Replacements in a nanobody designed against the tail terminator

Tail terminator, the target: MLYDIVAYLTVHLSDPRWAGVDVAEDIDALAARAGQVDSGTAIIMPWNETGRPQALMGGGFRQKVDVQFVVGTVVRLYDGMMGAERAMAFDAYRSDIEAALAGVVIPGFFEPCELVGGETSPISTGVSIYAQTWATARFLTGA

Starting nanobody, numbered sequentially along its chain: DVQLQASGGGSVQAGGSLRLSCVASQNISDFLALGWYRQVPGSQRERVALIIDDDPTYAGSVEGRFTISRDNAKNSIYLQMNNLKPEDSAVYYCRAQGLNGYWGQGTQVTVSS

In silico complex, binder last:
Amino acid sequence: MLYDIVAYLTVHLSDPRWAGVDVAEDIDALAARAGQVDSGTAIIMPWNETGRPQALMGGGFRQKVDVQFVVGTVVRLYDGMMGAERAMAFDAYRSDIEAALAGVVIPGFFEPCELVGGETSPISTGVSIYAQTWATARFLTGA
Amino acid sequence: DVQLQASGGGSVQAGGSLRLSCVASQNISDFLALGWYRQVPGSQRERVALIIDDDPTYAGSVEGRFTISRDNAKNSIYLQMNNLKPEDSAVYYCRAQGLNGYWGQGTQVTVSS
Repeated sequence: MLYDIVAYLTVHLSDPRWAGVDVAEDIDALAARAGQVDSGTAIIMPWNETGRPQALMGGGFRQKVDVQFVVGTVVRLYDGMMGAERAMAFDAYRSDIEAALAGVVIPGFFEPCELVGGETSPISTGVSIYAQTWATARFLTGA
Repeated sequence: DVQLQASGGGSVQAGGSLRLSCVASQNISDFLALGWYRQVPGSQRERVALIIDDDPTYAGSVEGRFTISRDNAKNSIYLQMNNLKPEDSAVYYCRAQGLNGYWGQGTQVTVSS
């Protein structure tokens, strides 16, 4: 699950502005990692999973699981950067993430990715994170 | 953790060639992606080349001049840089992308006119 998201974004966040992809296990780890990585790092964090009632017509177990994950992008100020340039940098990263994910079925998942919401948060002087929550679904299969 | 040791940088005149090497402390077949990045002072690090399995991709500014490759037996990643230009001058870093990314310490490339 998390591996599939990381592999997909590693390929599809292809502009040279991206430094890479990292993972965090929770919000505290996300904040700590954001203070340690380069500008243009996308940090992936699991958010929520909800199992749906199984509807079988034949044999076998197959359960839909709704999945939410966070894509957090670290943005740092450079010396001499003006506020408009910083805002445009946020727009560029946001646009890349949305182009890569909106309406796309990531290999390993069942449903197209849908944006749930987004927010910015300061981490330290000159360092911010822009976080978007995305929704998709996978199947849980039995023996 | 995973350690990456980059080498092969140096000074060269425009039009020249260099080959960068990066040796990993783990099997490089364990990573999702392997790449080379570069950074000039005061700017963010930018991706130059990425290889996933045997499928390389390049930044537009280096396509046709640079070649990324891997040697699993030597645990090594290479960047062959041909027809170098002054704007290629930077510190070059290798990166190994698993679930997290790991960086080499960098090697300086300087291209003079």

All structures and changes in binding described here were computed, and none was measured in a laboratory.

The first step made Q97F and G101Y in the nanobody's CDR3. Q97 had packed against target V21 and hydrogen-bonded to its backbone, while the backbone of G101 had bonded to target D22. The pair greatly weakened predicted binding, and the starting design remained the reference, the best design so far. No reliable complex emerged. Two aromatic rings may have crowded this target strand, though neither could be blamed individually.

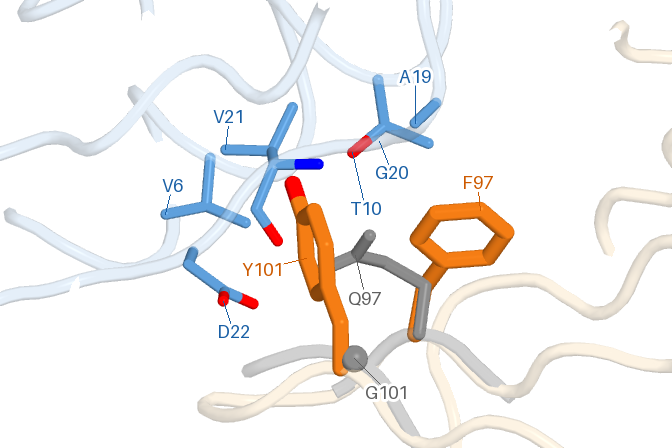
Q97F and G101Y overlaid on the earlier pose near target V21 and D22, with old side chains gray, new ones orange and target residues blue. Dashes in these pictures mark polar contacts in a single prediction; the text goes by what most predictions agree on, which may be fewer bonds.

Next came R95S and G98H, also in CDR3. R95 had formed a salt bridge with target D22 and a hydrogen bond to the V21 backbone; G98 had grazed target V6. Modeling suggested that the pair loosened binding sharply, and it was dropped. The placement became uncertain. Serine lacks arginine's reach and charge, and histidine may have fitted poorly where glycine had been.

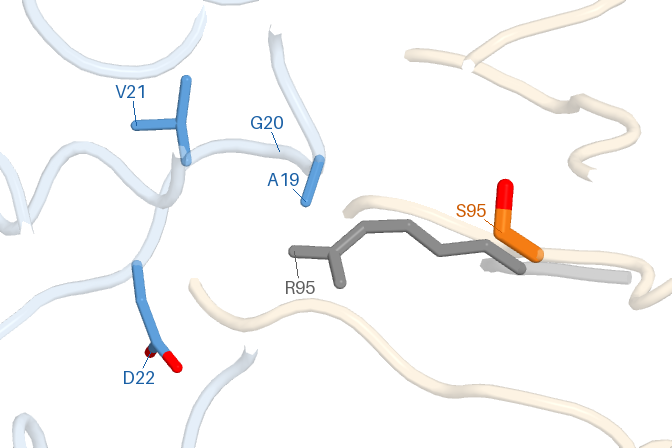
R95S beside target A19, G20, V21 and D22.

The third step combined A33L in CDR1 with Q97L. A33 had only brushed target T10, and Q97 had held target V21. The predicted effect on binding was strongly negative, so the reference stood. No dependable pose was found. Leucine cannot form glutamine's side-chain hydrogen bonds, and the added bulk at 33 was another possible cost.

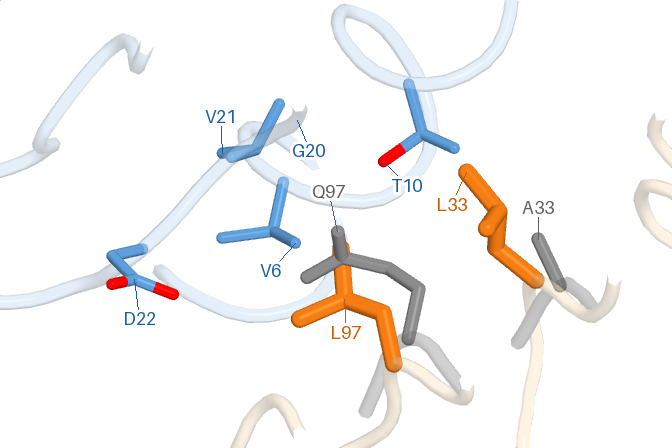
A33L and Q97L overlaid on the earlier pose near target T10 and V21.

L32I in CDR1 was then paired with I52Y in CDR2. L32 had rested on Y3, V6 and A7 of a target helix, and I52 on V11 further along it. With these replacements, binding was expected to be better, and both entered the reference. The new residues kept those partners, and nanobody L50 and Q97 gained packing against target T10. Nanobody Q44 lost its packing on target Y78, and N100 its hydrogen bond to target R33. The nanobody may have settled more snugly along the helix, through either replacement or both.

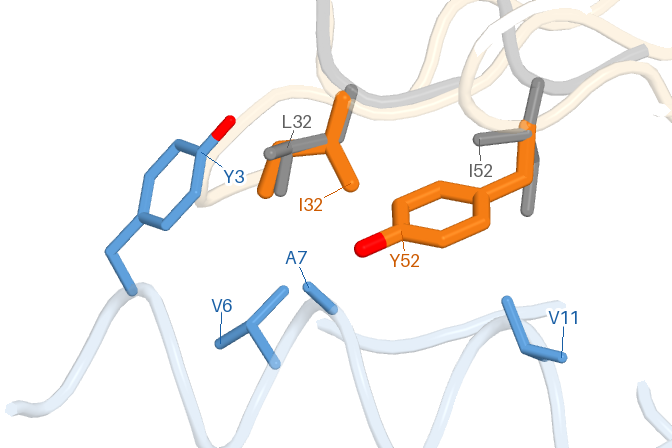
L32I and I52Y with target Y3, V6, A7 and V11.

The fifth step made T57Q in CDR2, where threonine had no lasting contact with the target. The variant outperformed the reference in predicted binding and replaced it. Q57 hydrogen-bonded to the backbone of target V11, although nanobody W103 lost its packing on target A19. Glutamine's longer polar side chain probably bridged a gap that threonine could not.

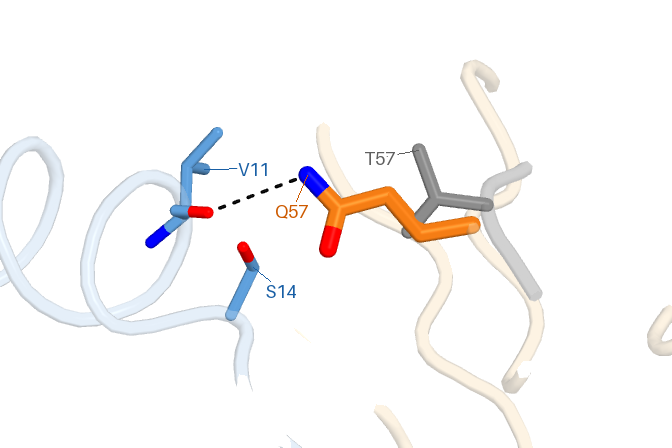
T57Q near target V11 and S14.

R95H and N100M followed in CDR3. R95 had engaged target V21 and D22, and N100 had hydrogen-bonded to the V23 backbone. Together they weakened predicted binding severely and were discarded. The complex could not be modeled with confidence. Histidine is shorter than arginine and mostly uncharged, and methionine lacks asparagine's amide, so polar links to the strand were plausibly lost.

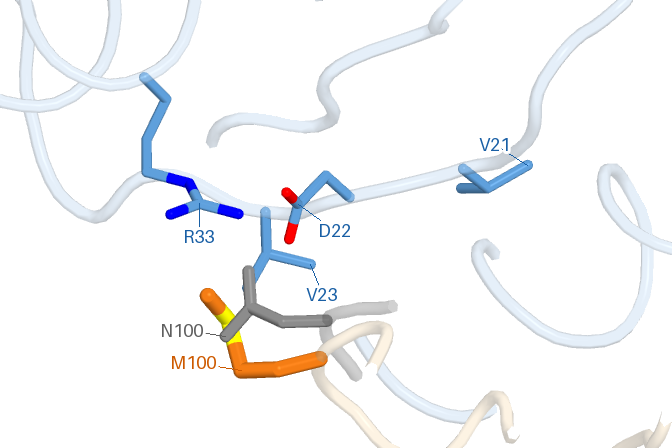
N100M near target V21, D22, V23 and R33.

Q97W was tried alone. The nanobody's glutamine had packed against target T10 and V21 and bonded to the V21 backbone. Modeling indicated much looser binding, and Q97 stayed. No trustworthy pose remained. A large, rigid indole was probably too much for a site between the target's helix and strand.

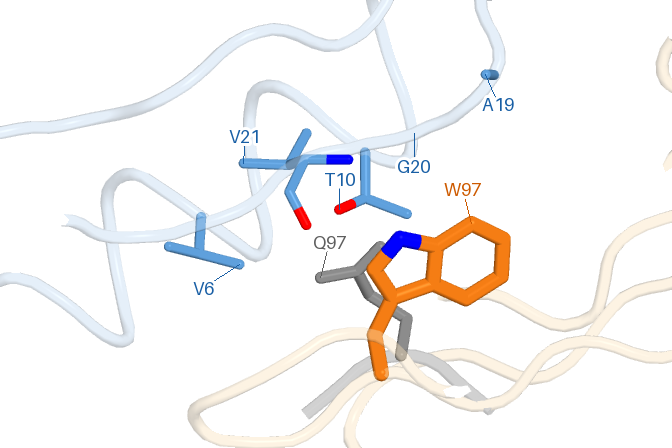
Q97W overlaid on the earlier pose near target V6, T10 and V21.

The eighth step made Y52E and A59M in CDR2. Y52 had lain against target V11, while A59 had scarcely reached target P16. The computed effect on binding was positive, and both were carried forward. E52 still packed on V11 and M59 now packed on P16, though nanobody R47 lost a hydrogen bond to the target L13 backbone. Methionine's nonpolar reach toward the proline ring was a plausible benefit, but its contribution was not separated from glutamate's.

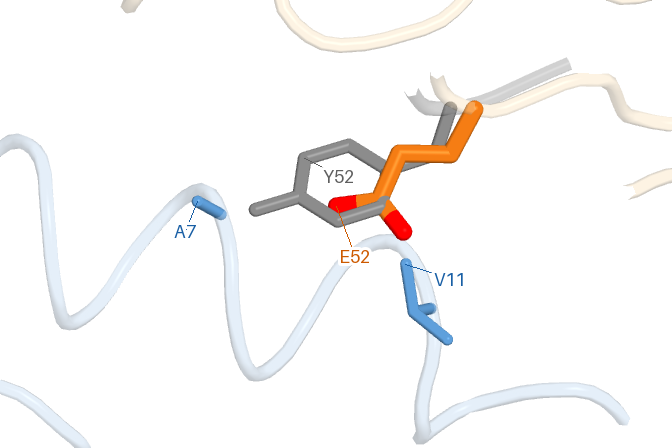
Y52E near target A7 and V11.

I32L was then combined with L50A in CDR2. I32 had covered target Y3, V6 and A7, and L50 had leaned on target T10. With this pair, binding was expected to be far poorer, and the reference was kept. No convincing complex formed. Leucine at 32 had docked in the starting design, which made the loss of packing at 50 a reasonable but unproven suspect.

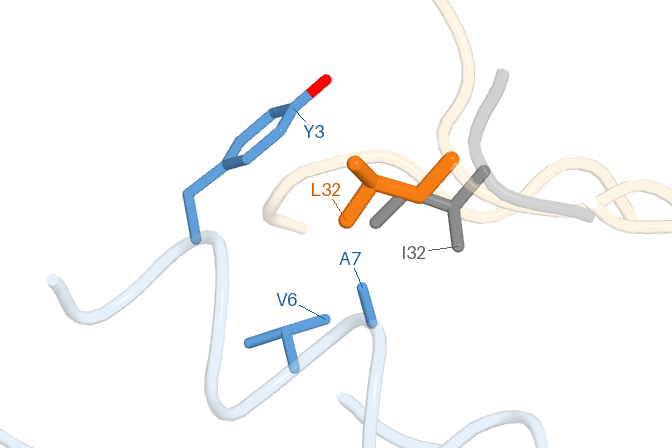
I32L beside target Y3, V6 and A7.

The tenth step made R95D and L99I in CDR3. R95 had paired with target D22, and L99 had nestled among target L2, Y3, V6 and V23. The variant fell far below the reference in predicted binding and was set aside. Its pose was unreliable. Aspartate would be expected to repel D22, and isoleucine's branch near the backbone may have suited the hydrophobic patch poorly.

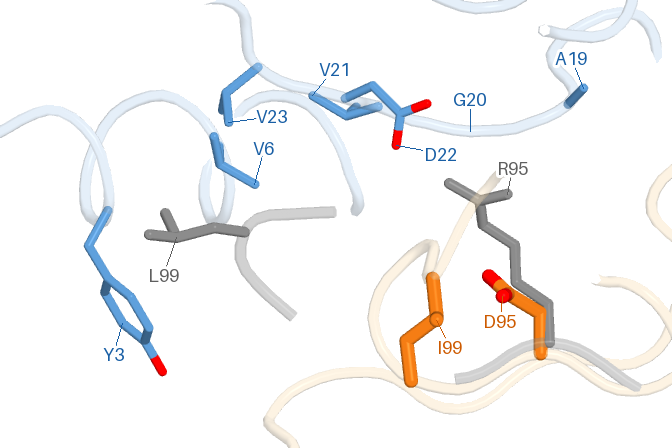
R95D and L99I overlaid on the earlier pose near target Y3, V6, D22 and V23.

Another step joined I32L with M59F. Nanobody I32 had packed on target Y3, V6 and A7, and M59 on target P16. The pair markedly weakened predicted binding and was not kept. The model gave no firm placement. Phenylalanine may have been too rigid beside the proline, but the change at 32 could also have been responsible.

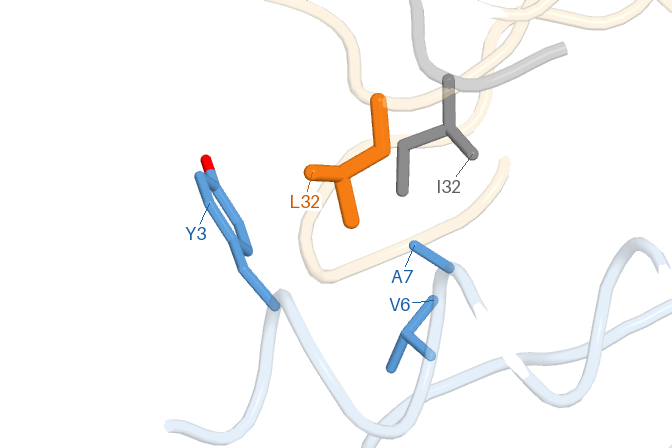
I32L with target Y3, V6 and A7.

P56A replaced a CDR2 proline that had made no persistent target contact. Modeling suggested essentially unchanged binding, and the reference retained proline. Alanine made no steady contact either, as would be expected of a position outside the interface.

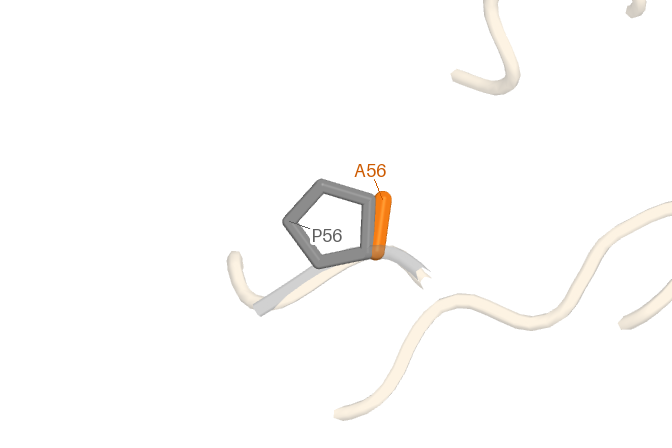
P56A, with no target residue close enough to be drawn.

L99I and G101L came next in CDR3. L99 had contacted target L2, Y3, V6 and V23, and the G101 backbone had bonded to target D22. The predicted effect on binding was heavily negative, and neither was adopted. No credible pose resulted. A side chain at 101 may have obstructed the backbone's close approach, or isoleucine may have disturbed the packing at 99.

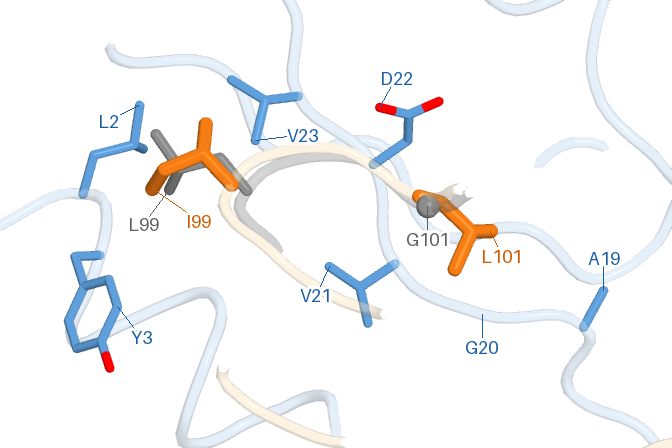
L99I and G101L near target Y3, D22 and V23.

M59L was tested alone, at the nanobody residue resting on target P16. With leucine, binding was expected to be poorer, so methionine stayed. L59 still packed on P16, but the distant hydrogen bond from nanobody N100 to target R33, which had reappeared in the reference, was lost. Unbranched methionine perhaps fitted more easily, though the contacts did not clearly explain the result.

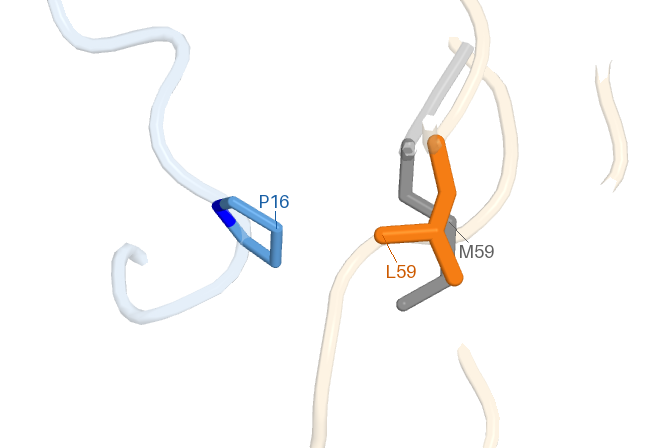
M59L beside target P16.

I32F enlarged the CDR1 residue lying on target Y3, V6 and A7. The variant trailed the reference badly in predicted binding and was rejected. F32 kept those partners and added target T10, but nanobody R47 lost packing on target P16, and Q97 on target V21. The ring probably shifted the nanobody, gaining a local contact at the expense of the wider fit.

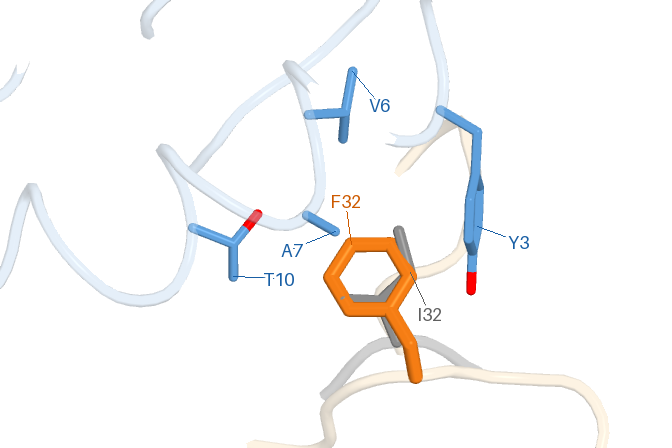
I32F against target Y3, V6, A7 and T10.

I32Y was then made with Q97S. Nanobody I32 had sat on the target helix, and Q97 had spanned target T10 and V21. The pair weakened predicted binding substantially, leaving the reference in place. The docking was uncertain. Tyrosine may have been too bulky, like phenylalanine, and serine too short to reach the V21 backbone.

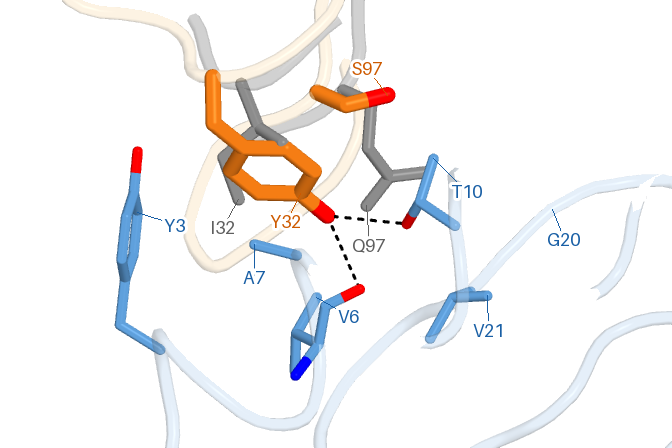
I32Y and Q97S near target Y3, V6, T10 and V21.

R95N and Q97F changed two CDR3 residues that had bonded to the target V21 backbone, with R95 also pairing with D22. Modeling pointed to far looser binding, and both were dropped. No well-supported complex appeared. Asparagine has no charge and phenylalanine no polar group, so both attachments to the strand were probably compromised.

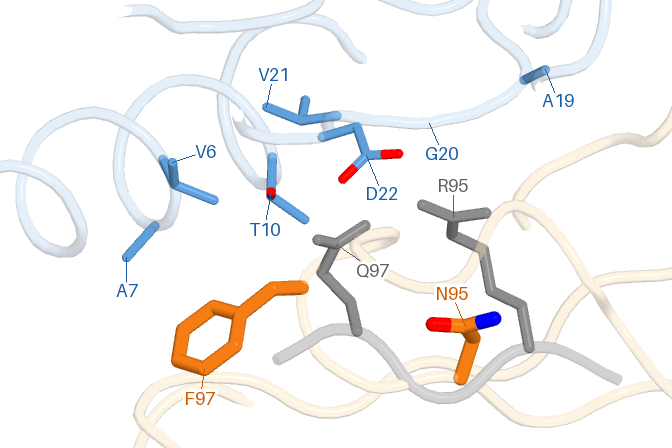
R95N and Q97F near target T10, V21 and D22.

The best design overall came from the eighth step and differed from the start by L32I, I52E, T57Q and A59M. Its predicted binding was far better than the start's, with moderate confidence in the modeled interface.

Final nanobody: DVQLQASGGGSVQAGGSLRLSCVASQNISDFIALGWYRQVPGSQRERVALIEDDDPQYMGSVEGRFTISRDNAKNSIYLQMNNLKPEDSAVYYCRAQGLNGYWGQGTQVTVSS

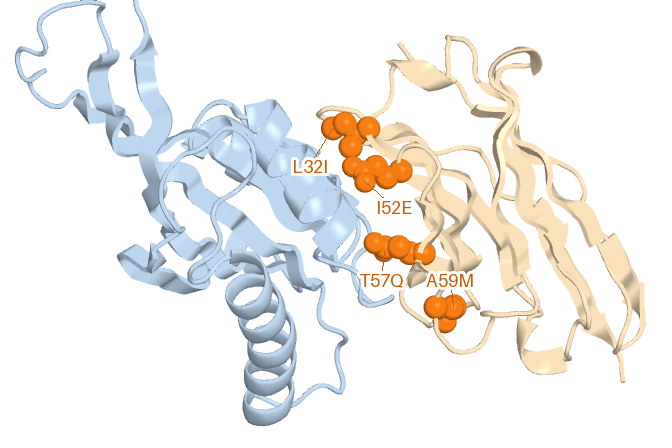
The final complex, with the target pale blue, the nanobody pale orange and side chains differing from the start shown as orange spheres.

Against the target's V21 to V23 strand, the predictions favored leaving CDR3 intact: positively charged R95 opposite D22, polar Q97 and N100 for backbone hydrogen bonds, aliphatic L99 on the adjoining hydrophobic patch, and glycine at 101. Every variant that altered these positions fared far worse, although only Q97W was tested alone. The nanobody's framework residues Y37, Q44 to R47 and W103 also contacted the target, including a salt bridge from R45 to target D38, but were never varied.

Along the target helix and the loop after it, the predictions favored isoleucine at nanobody position 32, leucine at 50, a long polar glutamine at 57 reaching the V11 backbone, and flexible methionine at 59 against P16. Position 52 packed on V11 with quite different side chains, ending as glutamate, and 56 tolerated alanine. The predictions argued against aromatic bulk at 32 or 97, leucine at 59 and, less directly, losing the charge at 95 or shrinking the side chain at 50.